Nanobody replacements against a Coregonus TLDc domain

A phenylalanine in a loop of the target, met by the nanobody's framework, is the landmark of this site. The target is a TLDc domain-containing protein from Coregonus. All structures and binding effects here are model predictions, not experimental findings.

Target: MGGMDCSTSTLTVIRDNYGQVFGAFCPTTLRISLSYYGTGHTFLFSFSPQLQVYEWKFSNSFFVKGSPDYLAFGGGGGLFGLWLDDGLIHGRSQRCDTFDNDVLSSSDDFLINDLEVWAIS

Starting nanobody: QVQLVESGGGLVQSGDSLRLSCTASGRISSIRHTGWYRQAPGKRRELVADIDSDGDTEYADSVKGRFTISRDNTKDTVYLQMNSLKPEDTAVYYCNALLSREPREYWGKGTQVTVSS

Predicted starting complex, target first:
Amino acid sequence: MGGMDCSTSTLTVIRDNYGQVFGAFCPTTLRISLSYYGTGHTFLFSFSPQLQVYEWKFSNSFFVKGSPDYLAFGGGGGLFGLWLDDGLIHGRSQRCDTFDNDVLSSSDDFLINDLEVWAIS
Amino acid sequence: QVQLVESGGGLVQSGDSLRLSCTASGRISSIRHTGWYRQAPGKRRELVADIDSDGDTEYADSVKGRFTISRDNTKDTVYLQMNSLKPEDTAVYYCNALLSREPREYWGKGTQVTVSS
Repeated sequence: MGGMDCSTSTLTVIRDNYGQVFGAFCPTTLRISLSYYGTGHTFLFSFSPQLQVYEWKFSNSFFVKGSPDYLAFGGGGGLFGLWLDDGLIHGRSQRCDTFDNDVLSSSDDFLINDLEVWAIS
Repeated sequence: QVQLVESGGGLVQSGDSLRLSCTASGRISSIRHTGWYRQAPGKRRELVADIDSDGDTEYADSVKGRFTISRDNTKDTVYLQMNSLKPEDTAVYYCNALLSREPREYWGKGTQVTVSS
């Protein structure tokens, strides 16, 4: 993922090994950084069992974290709302402070069968 | 698992200096990032400074030029040198660690820094 200006939004959509569809919306491009970035317009979503959107709870500003080793959305209490490894093979979802989300998959740990990233400008 | 212990907080006057320490124990060889965050009353926790395993650093704009983060690998300790302190720096300061390829972050319990005018 390369960096872009702040006018580009990113929608990440995952279908996992359980057949569940979920992801994240970020109002900026995805990039590697030492710290969290993004804005309060960032949210998580899941289509299982029906569409749920998890918006900012104003608890912290820990929206997106890009590392050489992983990409994560939501944090603050030691757990990530959505965590994807650098190979985009394994992921994990737990309730995080930022979004107070449900686990997005059927299990905390999942394998990524399909991943789409949409740039919206 | 990693445990983080902060020390060095206290009450000081505007213009003073303080040095915070964060000592890590456990699986410390896997730490990718260690950083300092702070939370003032009624505000969200925000980044202050971060240092990665390569020694690259990042600072919040509000502290650039006044605060310095550094690491002593032989002691598994990260320091935050805070110079020219202002009342606006009053907050609980938390140490944070992120490990390589682990879907978890670790936080200390925090240490209070209070800067009087």

Numbering is sequential along each chain, not by an antibody scheme. Binder Y37, R45 and W107 rest on that phenylalanine, target F62, while CDR1 and CDR2 meet target L34 and CDR3 reaches target F80 and W83. Every replacement is in the binder and is judged against the reference, the best design so far.

How would binding shift with H33→E and T34→M in CDR1? Result: It would probably strengthen. E33 keeps the histidine's contact with target L34 and adds a salt bridge to target K65. Position 34 has no steady contact either way. The charge pair is the likelier cause, though neither replacement is tried alone. Both enter the reference.

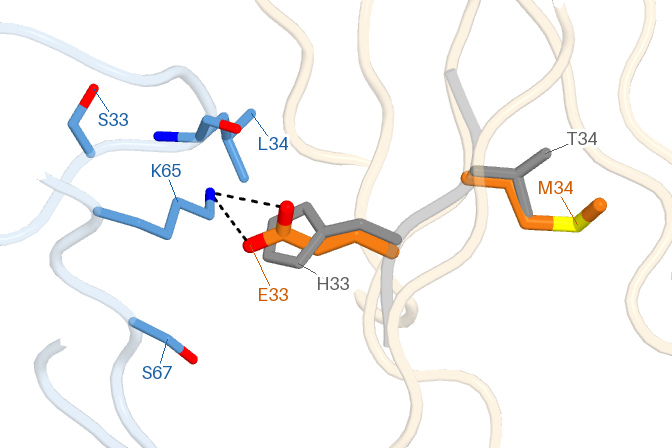
H33→E and T34→M near target L34 and K65, with old side chains gray, new ones orange and target residues blue. In every panel, a dashed line is a polar contact in that particular model; only those that persist from model to model count as bonds in the text.

Does E58→K in CDR2 make the binder stickier? Result: No, it is predicted to be less sticky. E58 lies against target L34 and hydrogen-bonds to target S35. Lysine, unable to accept such bonds, only grazes target L34. The pose shifts, and binder E33 loses its salt bridge.

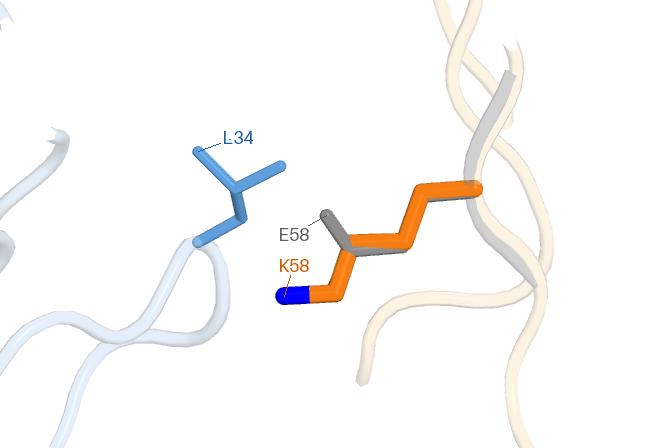
E58→K by target L34, with the old binder laid onto the new pose.

Up, down or flat: binding after R32→W in CDR1 and L98→I in CDR3? Result: Sharply down, by prediction. R32 rests on target P68, whereas tryptophan finds no steady partner. I98 keeps leucine's contact with target K65 and adds target Y70. Either replacement could be responsible.

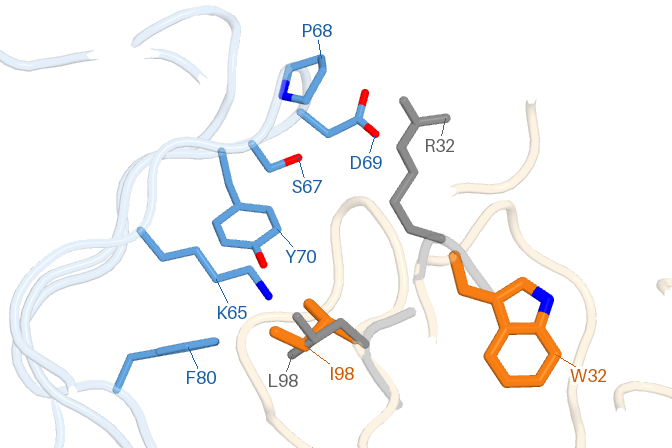
R32→W and L98→I near target K65, P68 and Y70.

Does S29→G in CDR1 favour binding or disfavour it? Result: The model strongly disfavours it. Neither residue holds the target, so direct contacts offer no explanation. Elsewhere, binder E105 leaves target F80, and binder R45 and W107 lose contacts with target G76.

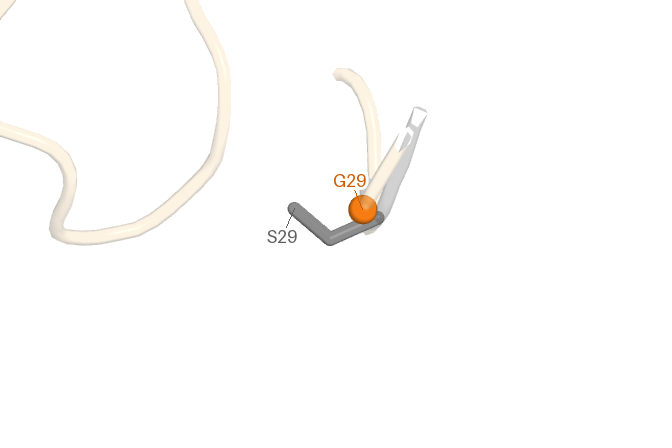
S29→G, with no target residue close enough to draw.

If we make D52→S in CDR2 with S100→N and P103→A in CDR3, do we lose affinity? Result: Yes, predicted affinity falls steeply. Position 52 gives up target L34, and position 100 its faint touch on target D69. Alanine still meets target W83 and R92, as proline does, but may brace the loop less well. No single cause is isolated.

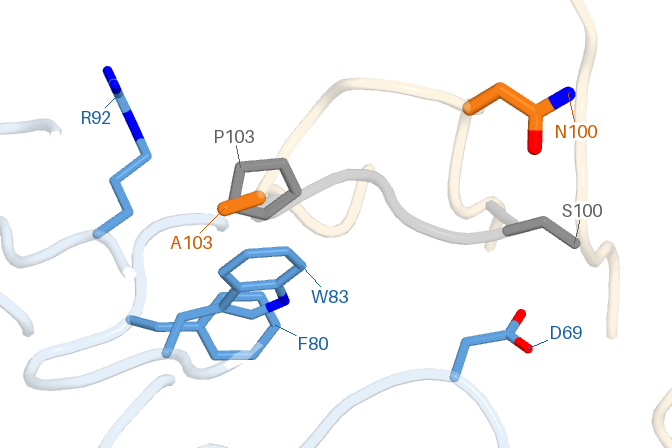
P103→A and S100→N near target D69, W83 and R92.

Would R101→N and R104→F in CDR3 strengthen the grip? Result: No, the modelled grip is much weaker. R101 lies against target D69 and forms a salt bridge with target D86, and the short, neutral asparagine does neither. F104 settles on target L79, which arginine only brushes. The lost charge pair plausibly outweighs that gain.

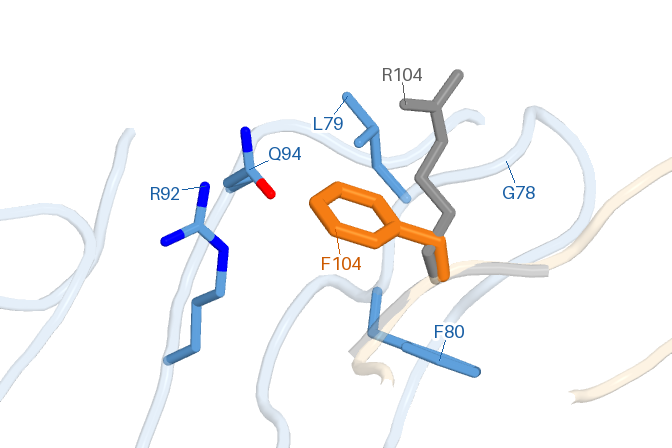
R104→F near target G78, L79 and F80.

How would binding shift with E33→S in CDR1, D56→N in CDR2 and E105→D in CDR3? Result: It would likely weaken greatly. S33 loses target L34 and K65, while position 56 stays marginal. Aspartate at 105 keeps target F80 and the backbone pairing with target G78, but seems too short for glutamate's hydrogen bonds to target Y36 and G76. Both losses may matter.

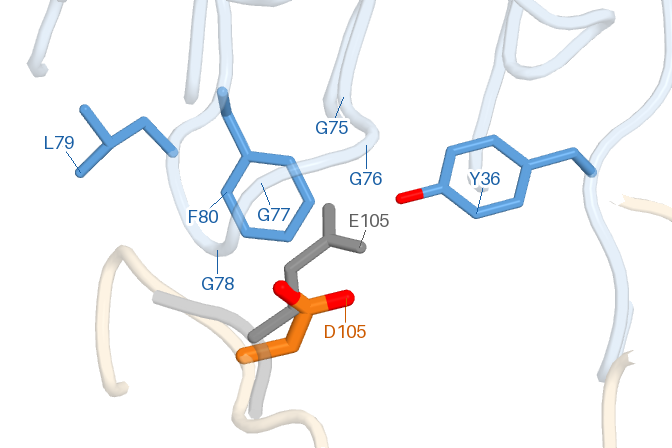
E105→D beside target Y36, G76, G78 and F80.

Do L98→Y, R101→K and E105→H in CDR3 make the binder stickier? Result: No, it is predicted to be far less sticky. The old residues engage target K65, D86 and Y36, respectively. The variant cannot be placed reliably, so its contacts give no explanation.

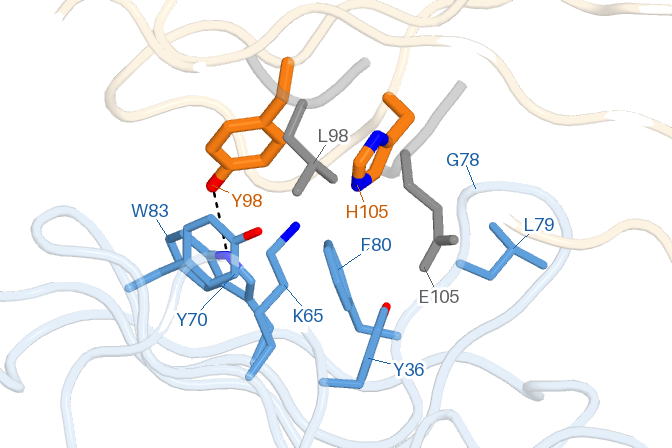
E105→H and L98→Y near target Y36, K65 and F80.

Up, down or flat: binding after S100→D in CDR3? Result: Down, in the model. Serine just reaches target D69. Aspartate puts a negative charge beside that acid, so repulsion is the likely cost.

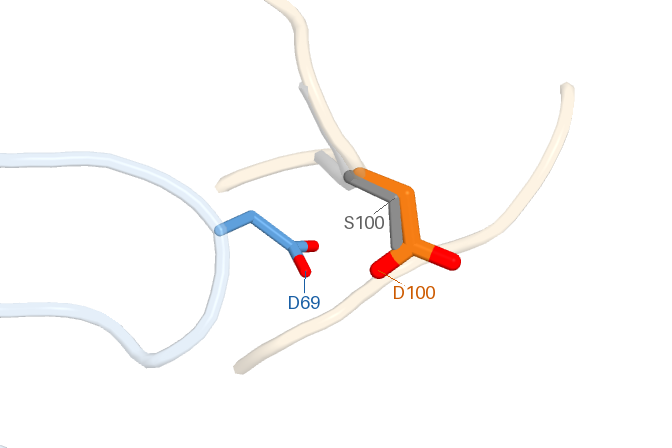
S100→D next to target D69.

Does S100→G favour binding or disfavour it? Result: Predicted binding is heavily disfavoured. The light contact with target D69 disappears, the pose moves, and binder Y37 leaves target F62. Repulsion cannot explain this loss; glycine may instead loosen CDR3.

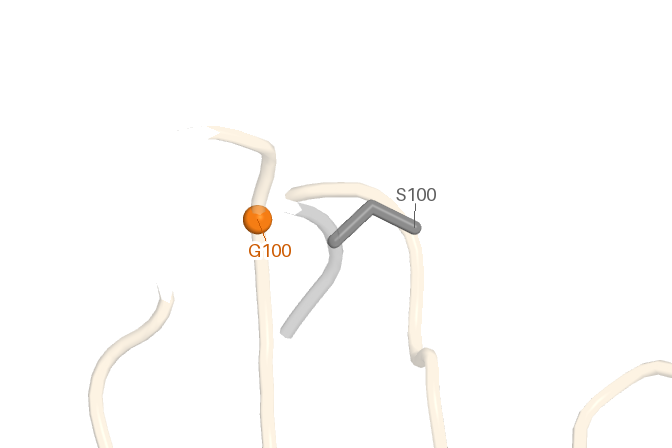
S100→G, with the old binder laid onto the new pose and no target residue within drawing range.

If we make L99→I and P103→E in CDR3, do we lose affinity? Result: Yes, computed affinity drops a long way. In the reference, L99 skims target Y70 and P103 sits against target W83 and R92. No dependable pose emerges for the variant, leaving the cause open.

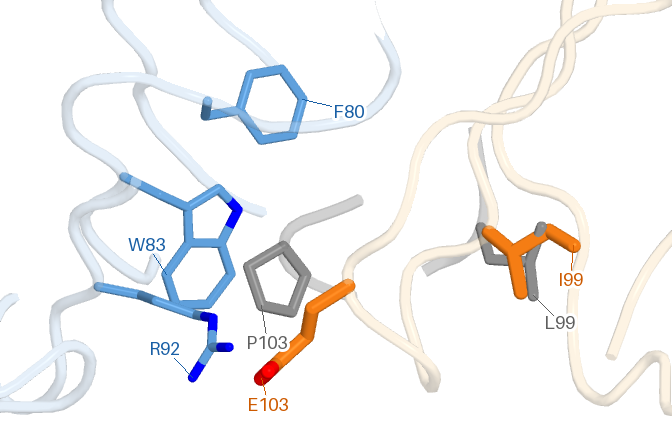
P103→E and L99→I near target F80, W83 and R92, with the variant laid onto the earlier pose.

Would R32→T in CDR1 strengthen the grip? Result: Yes, the predicted grip strengthens. Threonine gives up target P68, but the backbones of binder R101 and E102 gain hydrogen bonds to target D69 and W83, respectively. The smaller side chain may let CDR3 settle. T32 joins the reference.

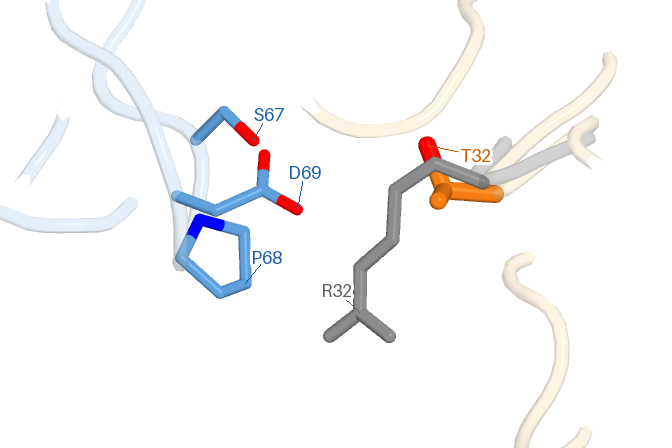
R32→T near target S67, P68 and D69.

How would binding shift with L98→F in CDR3? Result: It would probably weaken a great deal. Leucine touches target K65, and phenylalanine adds target Y36, Y70 and F80. However, binder S100 and R101 lose hydrogen bonds to target D69, and binder R45 loses its bond to target G76. The ring may displace its neighbours in this setting.

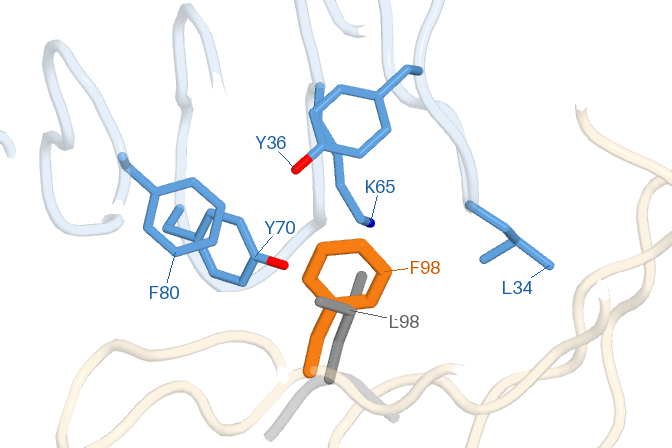
L98→F among target Y36, K65, Y70 and F80.

Do S29→G and T32→R in CDR1, with L98→F in CDR3, make the binder stickier? Result: Yes, it is predicted to be stickier. Position 29 still has no steady contact. The restored R32 meets target P68 and forms a salt bridge with target D69. F98 extends from target K65 to Y36 and F80, this time without Y70. Each replacement alone, or the reverse of one, has pointed the other way, so the gain appears to depend on the combination. All three are carried forward.

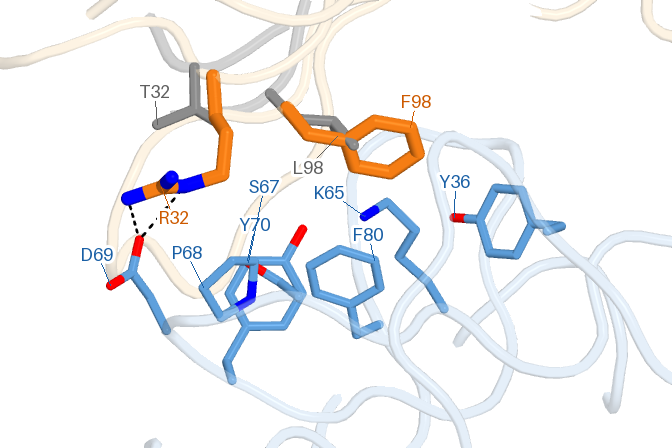
L98→F and T32→R near target Y36, K65, P68, D69 and F80.

Up, down or flat: binding after E33→F in CDR1 with R101→Y and R104→I in CDR3? Result: Far down, by prediction. None of the new side chains holds the target steadily. The salt bridges to target K65 and D86 both vanish, probably costing more than the faint contacts of binder R104.

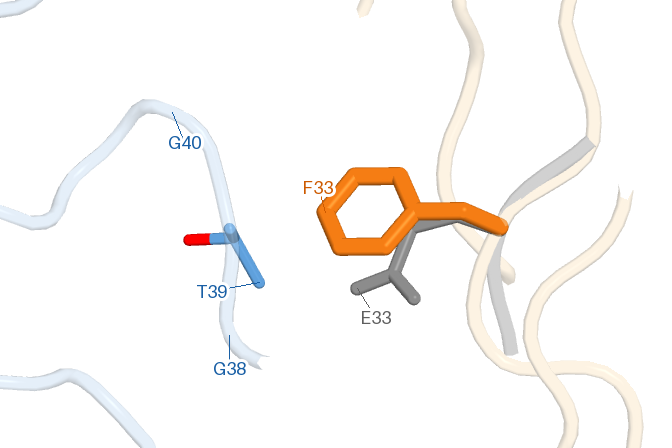
E33→F near target G38, T39 and G40, with the old binder laid onto the new pose.

Does R101→K in CDR3 favour binding or disfavour it? Result: Neither, the model suggests. Lysine keeps both the contact with target D69 and the salt bridge to target D86, so a long, positive side chain seems sufficient. The reference retains arginine.

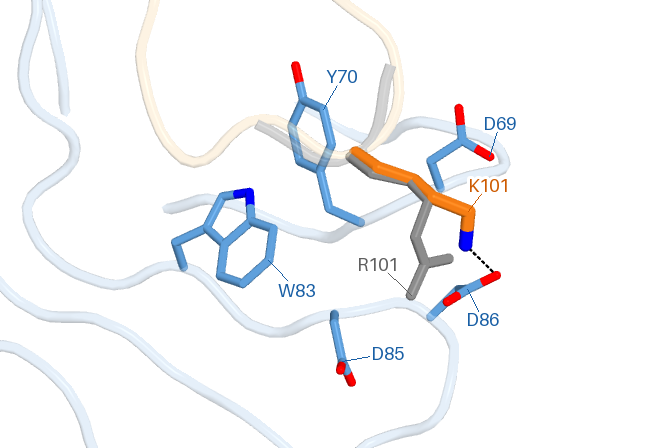
R101→K near target D69 and D86.

The best design comes from round 14 and carries S29→G, H33→E, T34→M and L98→F. It is predicted to bind far better than the start, with a confidently modelled interface.

Final nanobody: QVQLVESGGGLVQSGDSLRLSCTASGRIGSIREMGWYRQAPGKRRELVADIDSDGDTEYADSVKGRFTISRDNTKDTVYLQMNSLKPEDTAVYYCNAFLSREPREYWGKGTQVTVSS

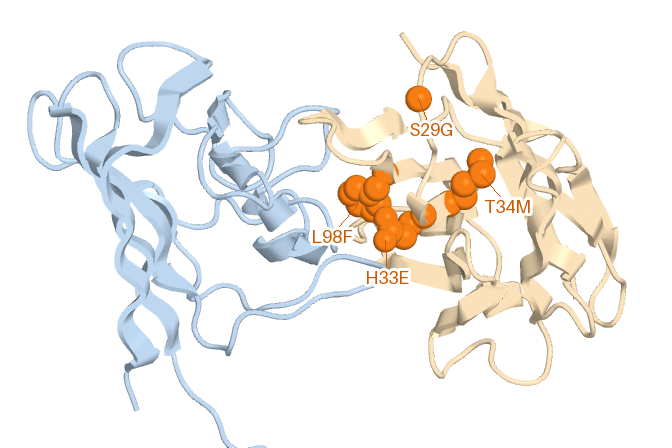
The final complex, with the target pale blue, the binder pale orange and side chains that differ from the start as orange spheres.

What does this target want? The predictions favour matched charges: binder E33 facing target K65, and arginine or lysine at binder 101 facing target D86. They also favour glutamate at binder 58 for target S35, and at binder 105 for target Y36 and the glycine-rich loop. Serine is the best residue tried at binder 100, beside target D69. Binder Y37, R45 and W107 cover target F62, though they are never varied, and binder P103 rests on target W83 and R92.

In the binder, F98 is favoured together with G29 and R32, while T32 does well alongside S29 and L98. The predictions argue against aspartate or glycine at 100, lysine at 58, and sets of replacements that strip the charge from 33 or 101 or alter E105 or P103. Extra packing is no guarantee of better predicted binding when neighbouring hydrogen bonds are lost.